Designing an antibody against Pseudonocardia PqqD

The site on PqqD, a peptide chaperone in pyrroloquinoline quinone biosynthesis, poses a mixed chemical problem. A strand offers greasy valines and backbone groups free to hydrogen-bond, while arginines and acidic residues lie around it. A binder has to cover the nonpolar patch and still accommodate those charges.

Target sequence: MREISGDARPRLGPHVRMRPDRATGGYVLLGPETVVVLNQTGHAVLRLCDGERTVDQIVTSLVAGFDGAEEQTIRGQVHDYLARLADRNLVAL

Starting antibody Fv: VH: EVTLKESGPALVKPTQTLTLTCTFSGFSLSEDGVGVGWIRQPPGKALEWLANIYSNDIKFYNPSLKNRLTISKDTSKNQVVLTMTNMDPVDTATYYCARLKALYIDVWGQGTMVTVSS VL: DIQMTQSPSSLSASVGDRVTITCLASEDIDDALAWYQQKPGKAPKLLIYAASTLESGVPSRFSGSGSGTDYTLTISSLQPEDFATYYCQQYFITPLTFGGGTKVEIK

Predicted structure:
Amino acid sequence: MREISGDARPRLGPHVRMRPDRATGGYVLLGPETVVVLNQTGHAVLRLCDGERTVDQIVTSLVAGFDGAEEQTIRGQVHDYLARLADRNLVAL
Amino acid sequence: EVTLKESGPALVKPTQTLTLTCTFSGFSLSEDGVGVGWIRQPPGKALEWLANIYSNDIKFYNPSLKNRLTISKDTSKNQVVLTMTNMDPVDTATYYCARLKALYIDVWGQGTMVTVSS
Amino acid sequence: DIQMTQSPSSLSASVGDRVTITCLASEDIDDALAWYQQKPGKAPKLLIYAASTLESGVPSRFSGSGSGTDYTLTISSLQPEDFATYYCQQYFITPLTFGGGTKVEIK
């Protein structure tokens, strides 16, 4: 599993953008030759990936935004999502 | 009612280029988020995705078919065209066009059988 | 590429039986999974998307469940018209990939 520092400042990869998908009501991540369908968690994470927030700050924001959210659970989800997308060059850390 | 119909040759010789046309009704590719794609199924085998095209002319291709595929649309005619170069007997299959929502298929065409043989 | 492994490849069952078909993804697909039904000589038909959401007009005896890498299609009470081959498909990431299919036959 890829390690991700809490100090990393993730952003979308080059030529990668997030778009709403009106047919499904969700979101997709568009790369040059790749499409990823985002679930609610993935959308929430990636909208905070602006290259200025740290992973720790993203986790804090998500914990604050969800009633009853446990930090360790949110941190695990953020780490998993970012690692999978970084492995595909869709997120830069 | 949404329908899609494939048309093109039933028989193609090896090395030739296949051109298939999907003519659809009941929706328009001017609608945001809706796409048309192509899937094939060799006799008795699994389904294989080929290509998608969307209203904004965004296109995605199966990378295993490298540079053999080209997908295009004519929105005014409700048509999508697939071109596949350098056909080989292993490309013998039923070819389906389909409507997509994001990346899953909600309506399939009836399919057209294409045989690649000397 | 995400590999989809379906099991069983075929099964025989009687009308009224509960039928379960399994689809295993080689990596997490975040519930971006569809199930299709294909009768002989016909095009596939969408049954379920988003792992568990029933497409409009599909009988309620069909249901989908699972998460992560493990997904299941269940037919709660098999009917004569349910003879078909069933395919799963992941749509989390391109290239889109399908399971090998499960042929359901009546005894």
């Amino acid at each position: 599993m890829r390690e991700i520092s809490g100090d990393a400042r993730p952003r979308l990869g080059p030529h990668v953008r997030m778009r709403p998908d009106r047919a499904t009501g969700g979101y997709v991540l568009l790369g040059p030759e790749t499409v990823v369908v985002l679930n609610q968690t993935g959308h929430a994470v990636l909208r905070l990936c602006d290259g200025e927030r740290t992973v720790d700050q993203i986790v804090t924001s998500l914990v604050a935004g969800f009633d009853g959210a446990e930090e360790q659970t949110i941190r695990g989800q953020v780490h998993d999502y970012l690692a999978r997308l970084a492995d595909r060059n869709l997120v830069a850390l | 009612e949404v329908t899609l119909k494939e048309s093109g040759p039933a028989l193609v010789k090896p090395t030739q280029t296949l051109t298939l046309t999907c003519t659809f009704s009941g929706f328009s590719l001017s609608e945001d988020g809706v796409g048309v794609g192509w899937i094939r199924q060799p006799p008795g085998k699994a389904l294989e995705w080929l290509a998608n095209i969307y209203s904004n002319d965004i296109k995605f291709y199966n990378p295993s078919l490298k540079n053999r595929l080209t997908i295009s649309k004519d929105t005014s005619k409700n048509q999508v065209v697939l071109t596949m170069t350098n056909m080989d007997p292993v490309d013998t299959a039923t070819y389906y066009c389909a409507r997509l929502k994001a990346l899953y298929i909600d309506v399939w065409g009836q399919g057209t059988m294409v045989t690649v043989s000397s | 590429d995400i590999q989809m492994t379906q099991s069983p490849s075929s099964l025989s069952a009687s009308v009224g039986d509960r039928v379960t078909i399994t689809c295993l993804a080689s990596e997490d697909i975040d519930d971006a999974l569809a199930w299709y039904q294909q009768k002989p000589g016909k095009a596939p038909k969408l049954l379920i998307y988003a792992a568990s959401t029933l497409e409009s007009g599909v009988p309620s005896r069909f249901s989908g469940s699972g998460s992560g890498t493990d997904y299941t299609l269940t037919i709660s009470s098999l009917q004569p018209e349910d003879f078909a081959t069933y395919y799963c498909q992941q749509y989390f990431i391109t290239p889109l990939t399908f399971g090998g299919g499960t042929k359901v036959e009546i005894k």

Every structure here is computed, and each effect on binding is a prediction drawn from the modelled interface, with nothing measured. H: and L: mark the binder's heavy and light chains, and unprefixed residues belong to the target. Numbering is sequential along each chain. The incumbent is the best design so far, and swaps carry forward only when a mutant replaces it.

1. How do glutamate in place of H:Lys101, glycine in place of H:Leu103, glutamate in place of L:Asp30 and tyrosine in place of L:Phe92 change affinity? Result: They probably lower it sharply. In the incumbent, H:Lys101 rests on Ala23, H:Leu103 covers Val35 and Val37, L:Asp30 pairs with Arg84, and L:Phe92 lies against Val36. The mutant cannot be placed reliably. Glycine may leave the valines uncovered, but no single swap can be blamed.

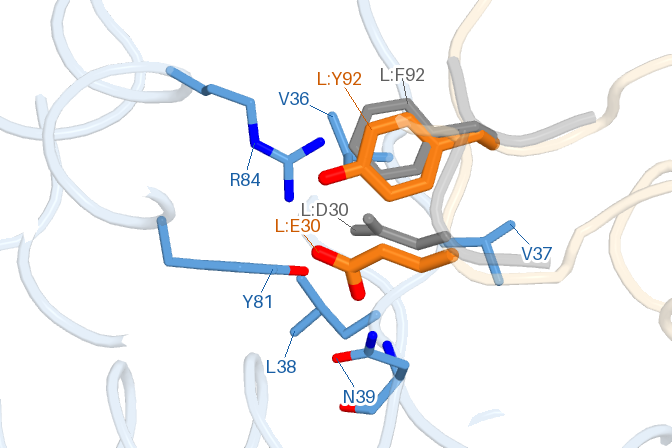
Tyrosine in place of L:Phe92 and glutamate in place of L:Asp30, with old side chains gray, new ones orange, and target residues including Val36, Val37 and Arg84 blue. These views use one predicted model apiece and draw its polar contacts as dashes; the description keeps to bonds found in a majority of the models.

2. Is the mutant with glutamate in place of H:Asp32 a stronger binder than the incumbent? Result: No, it is predicted to be equivalent. This CDR-H1 residue already leans on Arg22, and the longer acid adds a salt bridge to it. The attraction may only repay the cost of drawing both charges out of water.

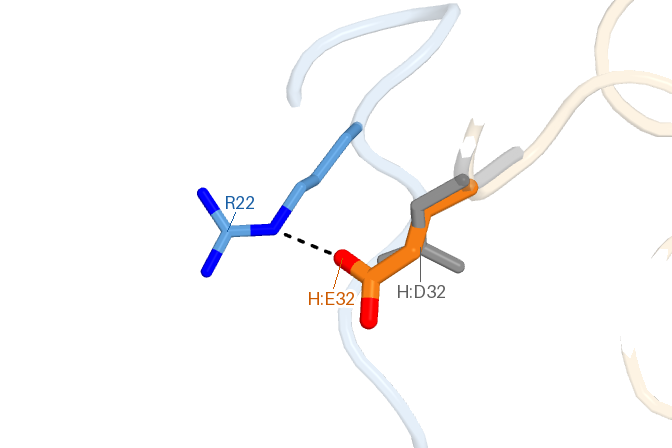
Glutamate in place of H:Asp32, beside target Arg22.

3. Does the mutant with arginine in place of H:Asp32 and leucine in place of L:Ile93 hold on more tightly? Result: Seemingly not; its predicted grip loosens greatly. The original aspartate meets Arg22, and the CDR-L3 isoleucine fits against Thr34, Val36 and Arg88. No dependable pose emerges for the mutant. Repulsion between the new arginine and Arg22 is a plausible cause, though leucine's different branching could contribute.

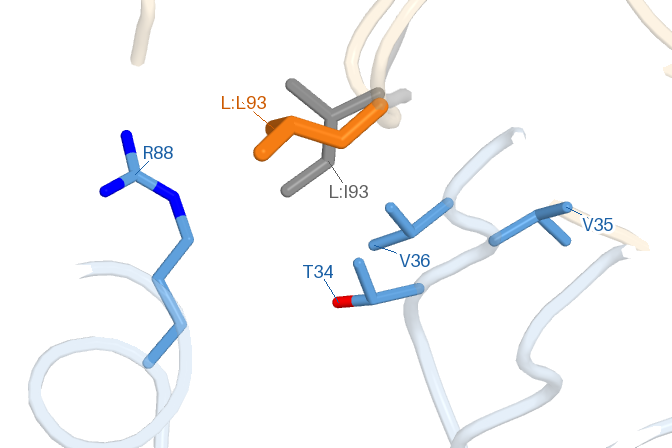
Leucine in place of L:Ile93, with target Thr34, Val36 and Arg88.

4. Should histidine in place of H:Tyr104, glycine in place of L:Asp30, tyrosine in place of L:Phe92 and valine in place of L:Ile93 go into affinity maturation? Result: Optional; predicted binding seems unaffected. Histidine, like its predecessor, only grazes Thr24. L:Tyr92 preserves the strand contacts, and L:Val93 keeps Val36 and Arg88 but lets go of Thr34. Glycine trades the Arg84 salt bridge for a backbone hydrogen bond to Asn39. L:Asp28 also leaves Arg84, but L:Glu27 now pairs with that arginine, perhaps compensating.

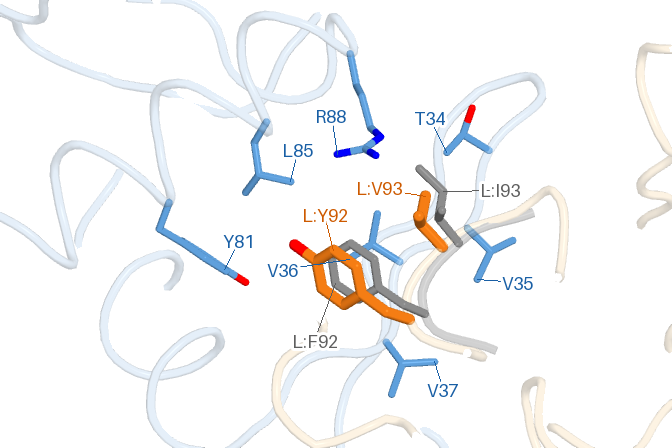
Tyrosine in place of L:Phe92 and valine in place of L:Ile93, with target Thr34, Val36, Val37 and Arg88.

5. What do phenylalanine in place of H:Ile58, glutamine in place of both L:Glu27 and L:Asp28, and lysine in place of L:Tyr91 do to affinity? Result: They are predicted to lower it steeply. In the incumbent, H:Ile58 skims Arg17 and Leu30, the CDR-L1 acids meet Arg88 and Arg84, and L:Tyr91 covers Val37. The mutant's placement is too uncertain to read. Removing acids and adding lysine probably suits this surface of arginines and valines poorly.

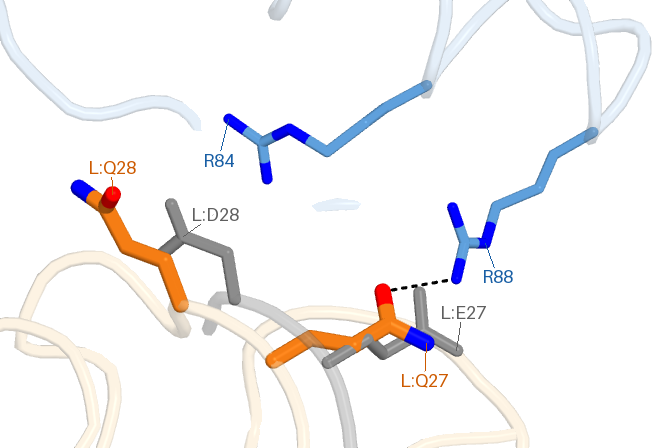
Glutamine in place of both L:Glu27 and L:Asp28, with target Arg84 and Arg88.

6. How does tyrosine in place of both H:Ala102 and L:Thr94 change affinity? Result: It probably causes a large drop in modelled affinity. The alanine sits lightly by Asp21 and Thr24, while the threonine hydrogen-bonds to the backbone of Val35. A bulky ring could disturb that close strand pairing, but with paired swaps and no trustworthy pose, the cause stays open.

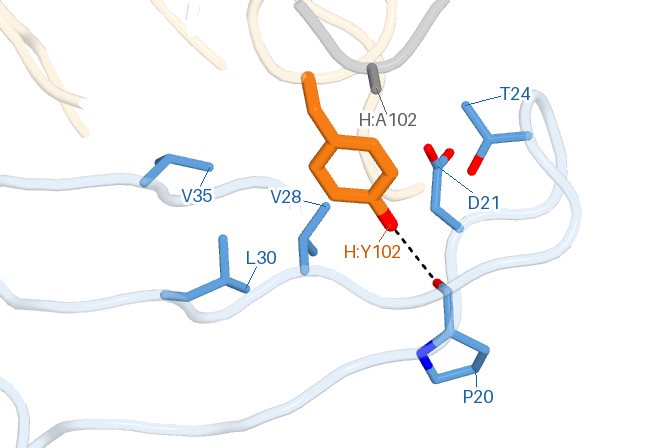
Tyrosine in place of H:Ala102, with target Pro20, Asp21, Thr24 and Val28.

7. Is the mutant with leucine in place of H:Ile58 and glutamate in place of H:Lys101 a stronger binder? Result: No, it is predicted to be weaker. The CDR-H2 leucine settles onto Leu30, and the CDR-H3 glutamate keeps Ala23 while forming a salt bridge to Arg22. However, H:Asp32 loses its contact with Arg22. The acids may be competing for one partner, so a new bridge need not be a net gain.

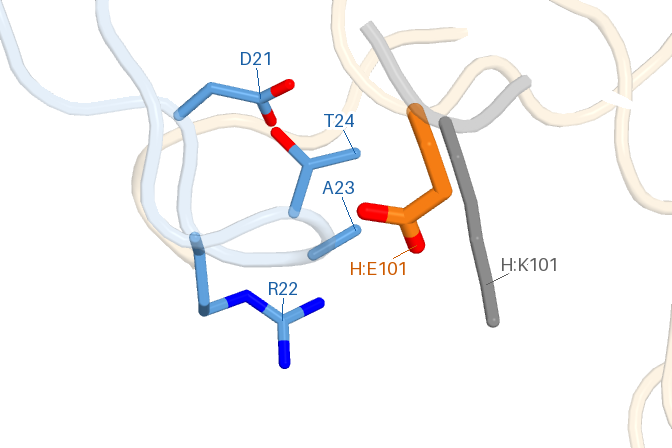
Glutamate in place of H:Lys101, with target Asp21, Arg22, Ala23 and Thr24.

8. Does the mutant with threonine in place of L:Asp30 hold on more tightly? Result: Seemingly not; its computed grip stays similar. The salt bridge to Arg84 goes, and threonine merely brushes Asn39, Tyr81 and Arg84. As in mutant 4, L:Glu27 takes up the bridge, suggesting that the acids of CDR-L1 can cover for one another.

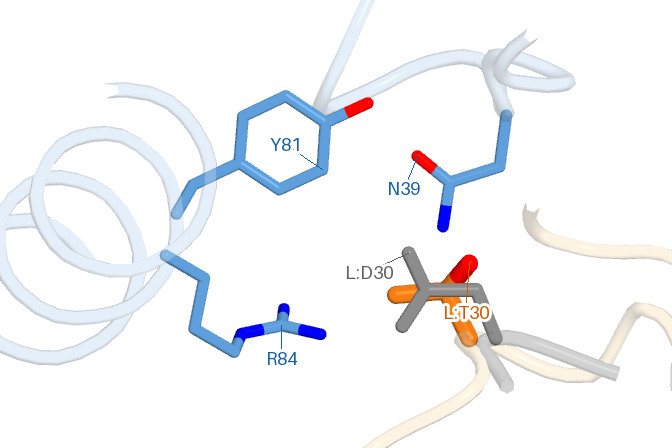
Threonine in place of L:Asp30, with target Asn39, Tyr81 and Arg84.

9. Should glutamate in place of H:Asp32 and leucine in place of each of H:Lys101, H:Ala102 and L:Thr94 go into affinity maturation? Result: Optional; modelled binding seems unaffected. H:Glu32 bridges to Arg19 and Arg22, and H:Leu102 fills space against Asp21, Thr24 and Val37. L:Leu94 loses threonine's side-chain hydrogen bond but keeps the backbone pairing and lies on Thr34 and Val35. Meanwhile H:Leu101 eases off Ala23 and L:Ile93 leaves Thr34, so gains and losses may cancel.

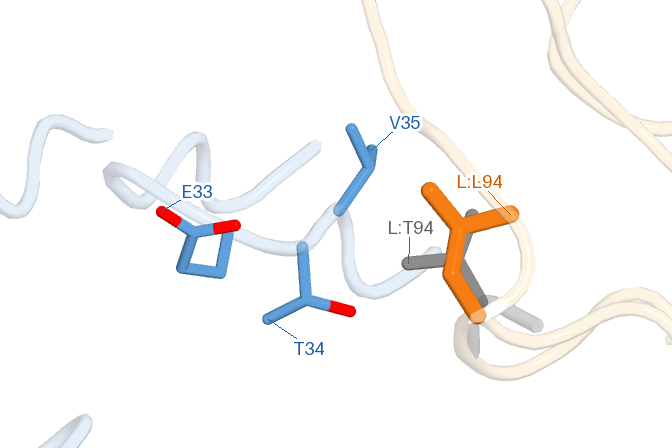
Leucine in place of L:Thr94, with target Glu33, Thr34 and Val35.

10. What do aspartate in place of H:Asn56 and tryptophan in place of L:Phe92 do to affinity? Result: They raise predicted affinity, and this mutant becomes the incumbent. Tryptophan retains the Val36 contact and the backbone hydrogen bond to Val37, and its broader ring also reaches Arg84 and Arg88. Aromatic faces pair well with arginine, making this the likelier source of the gain. H:Asp56 still only grazes Arg19, though its negative charge may help too.

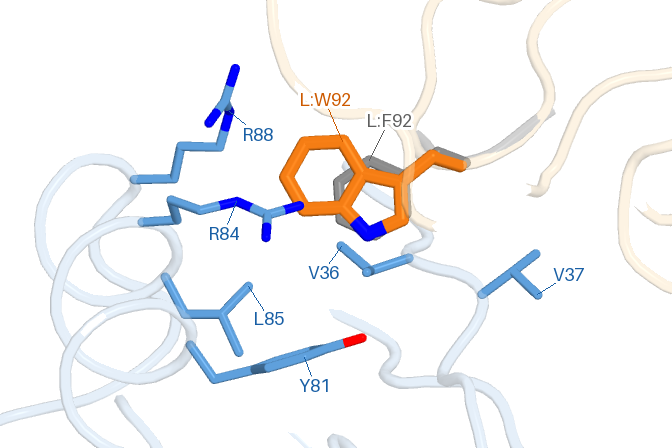
Tryptophan in place of L:Phe92, with target Val36, Val37, Arg84 and Arg88.

11. How do glutamate in place of both H:Asp32 and H:Lys101, tyrosine in place of H:Ala102 and phenylalanine in place of L:Trp92 change affinity? Result: They are expected to lower it. Phenylalanine stays on the strand but falls short of Arg84 and Arg88, and L:Asp28 loses a salt bridge to Arg84. H:Glu32 loosens from Arg22, while H:Glu101 remains on Ala23. H:Tyr102 meets Asp21 and Val28 and hydrogen-bonds to the Pro20 backbone, apparently without offsetting the losses.

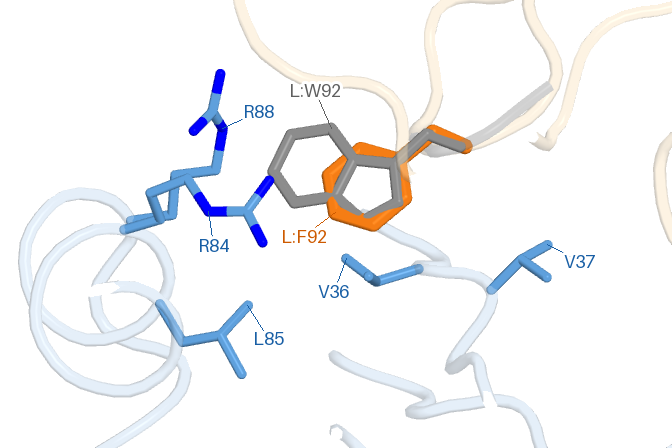
Phenylalanine in place of L:Trp92, with target Val36, Val37, Arg84 and Arg88.

12. Is the mutant with aspartate in place of L:Thr94 a stronger binder? Result: No, it is modelled as weaker. The hydrogen bonds to the Val35 backbone disappear, and the binder adopts a different pose in which aspartate pairs with Arg19. A charge is probably costly to bury beside valine, and the new salt bridge seems a poor substitute for strand pairing.

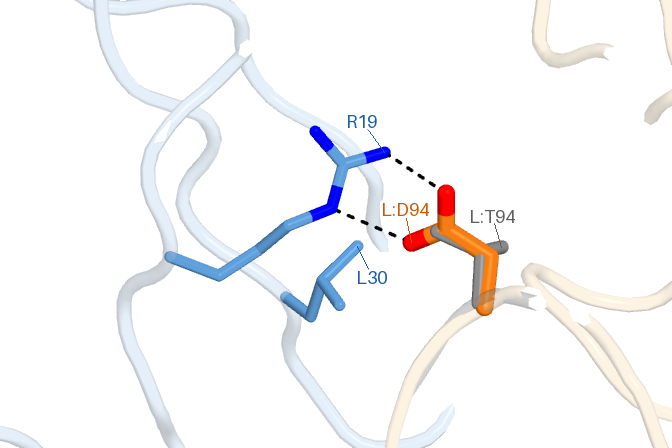
Aspartate in place of L:Thr94, with target Arg19 and Leu30.

13. Does the mutant with asparagine in place of L:Tyr91 hold on more tightly? Result: Seemingly not; its predicted grip stays similar. The smaller side chain largely gives up Val37, while neighbouring L:Trp92 gains a hydrogen bond to that residue's backbone. Either this compensates or the tyrosine ring contributes little.

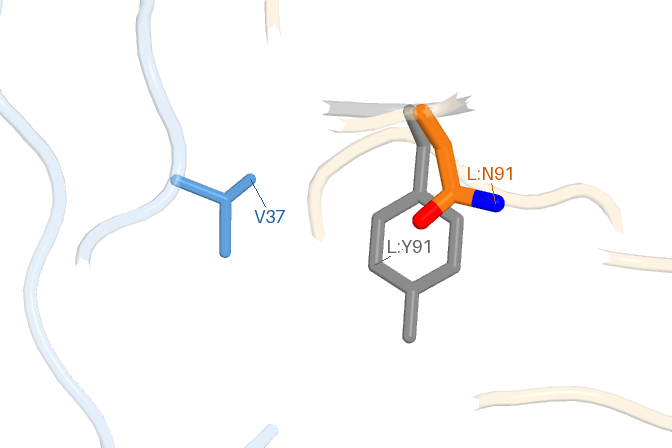
Asparagine in place of L:Tyr91, beside target Val37.

14. Should glutamine in place of H:Ala102 go into affinity maturation? Result: Optional; computed binding seems unaffected. Where alanine makes only glancing contact, glutamine hydrogen-bonds to Asp21 and Thr24 and presses on Thr24 and Val37. L:Trp92 gains a bond to the Val37 backbone, but H:Lys101 leaves Ala23. The added hydrogen bonds may simply replace ones made with water.

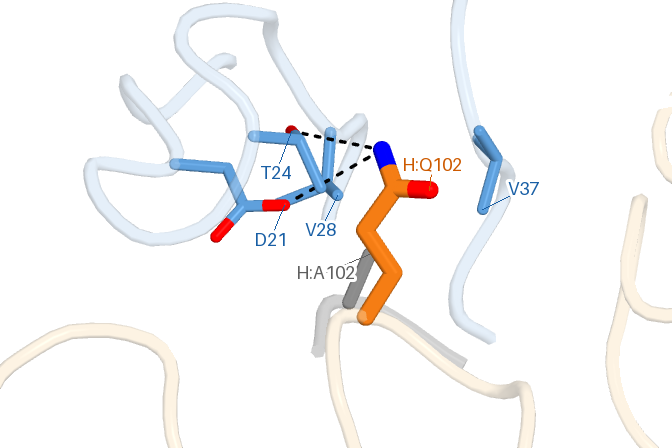
Glutamine in place of H:Ala102, with target Asp21, Thr24, Val28 and Val37.

15. What does valine in place of L:Thr94 do to affinity? Result: Nothing meaningful; predicted affinity holds steady. Valine has threonine's shape without the hydroxyl. It loses the side-chain hydrogen bond but keeps the backbone pairing with Val35, nestles against Thr34 and Val35, and adds a backbone bond to Thr34. Set beside mutant 12, this suggests that the pairing matters more than the hydroxyl.

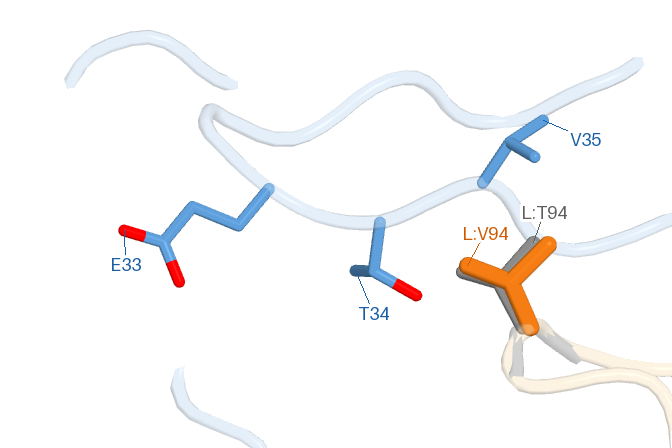
Valine in place of L:Thr94, with target Glu33, Thr34 and Val35.

16. How does proline in place of H:Leu103 change affinity? Result: It probably lowers it, by the prediction. Leucine spans Val35 and Val37, whereas proline reaches only Val37. The loss likely reflects poorer cover of the nonpolar patch, and proline's rigid ring may also constrain CDR-H3.

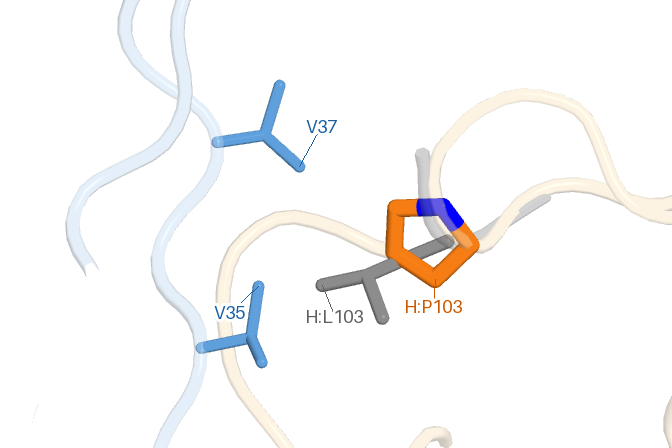
Proline in place of H:Leu103, with target Val35 and Val37.

17. Is the mutant with glutamate in place of L:Asp28 a stronger binder? Result: Yes, it is predicted to be stronger, and it becomes the incumbent. Glutamate keeps the backbone hydrogen bond to Arg84 and remains near the like-charged Asp80, while the salt bridge and packing with Arg84 drop out of this model. These contacts do not explain the gain.

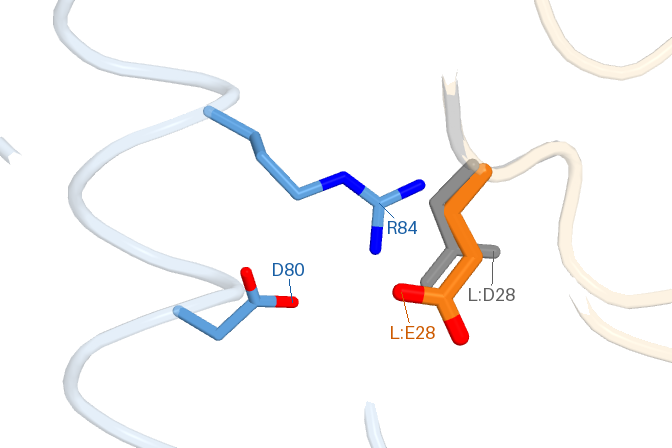
Glutamate in place of L:Asp28, with target Asp80 and Arg84.

18. Does the mutant with leucine in place of both H:Ile58 and H:Ala102, arginine in place of H:Lys101 and isoleucine in place of L:Leu96 hold on more tightly? Result: Seemingly yes; its predicted grip tightens, and it becomes the incumbent. H:Arg101 lies along Thr24 as well as Ala23. H:Leu102 fits against Asp21, Thr24 and Val37, with a backbone hydrogen bond to Asp21. L:Tyr91 and L:Thr94 also close onto Val37 and Val35. Since H:Leu58 stays peripheral and L:Ile96 has no lasting target contact, fuller CDR-H3 packing is the likeliest explanation, although no swap is tested alone.

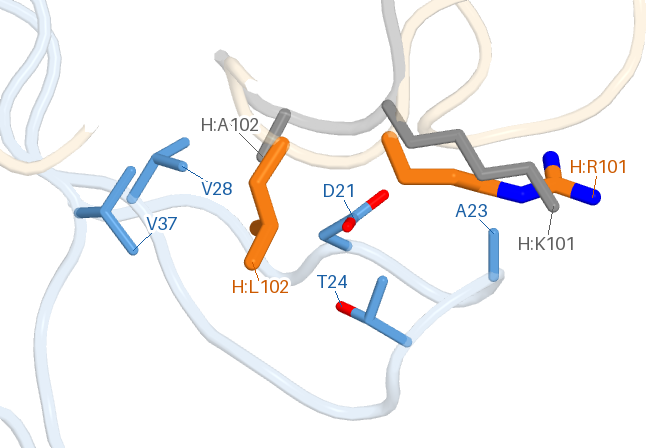
Leucine in place of H:Ala102 and arginine in place of H:Lys101, with target Asp21, Ala23, Thr24 and Val37.

Mutant 18 is the best design overall and is predicted to bind far better than the start. It carries the swaps from mutants 10, 17 and 18: H:Asp56, H:Leu58, H:Arg101, H:Leu102, L:Glu28, L:Trp92 and L:Ile96.

Final sequence: VH: EVTLKESGPALVKPTQTLTLTCTFSGFSLSEDGVGVGWIRQPPGKALEWLANIYSDDLKFYNPSLKNRLTISKDTSKNQVVLTMTNMDPVDTATYYCARLRLLYIDVWGQGTMVTVSS VL: DIQMTQSPSSLSASVGDRVTITCLASEEIDDALAWYQQKPGKAPKLLIYAASTLESGVPSRFSGSGSGTDYTLTISSLQPEDFATYYCQQYWITPITFGGGTKVEIK

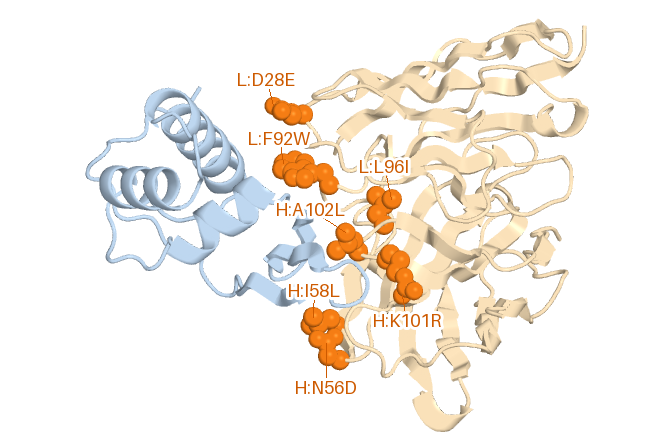
The whole final complex, with the target pale blue, the binder pale orange and side chains that differ from the start as orange spheres.

What does this target want from a binder?

The predictions favor backbone pairing with the target's strand, surrounded by nonpolar packing. L:Trp92 and L:Thr94 pair with Val37 and Val35, while L:Ile93, H:Phe60 and H:Leu103 cover the strand's side chains. Position L:92 appears best served by a broad aromatic ring that also reaches Arg84 and Arg88. Position L:94 suits an uncharged residue of modest size, and H:103 a nonpolar one long enough to span Val35 and Val37. Arginine at H:101 with leucine at H:102 extends the packing to Asp21, Ala23 and Thr24, though the evidence comes from combined swaps.

Around this core, the predictions favor complementary charge. In the final model, H:Asp32, H:Asp56, L:Glu27 and L:Asp30 pair with Arg22, Arg19, Arg88 and Arg84 respectively, and framework H:Lys66 pairs with Glu33. Glutamate is preferred to aspartate at L:28, while L:30 and L:91 tolerate some change.

The clearest things to avoid are aspartate at L:94 and proline at H:103. Glutamate at H:101, arginine at H:32, tyrosine at H:102 or L:94, glycine at H:103, lysine at L:91 and joint removal of the L:27 and L:28 acids are also suspect, since they appear only in mutants predicted to bind worse, though never alone. An extra salt bridge or hydrogen bond is not enough by itself to predict tighter binding.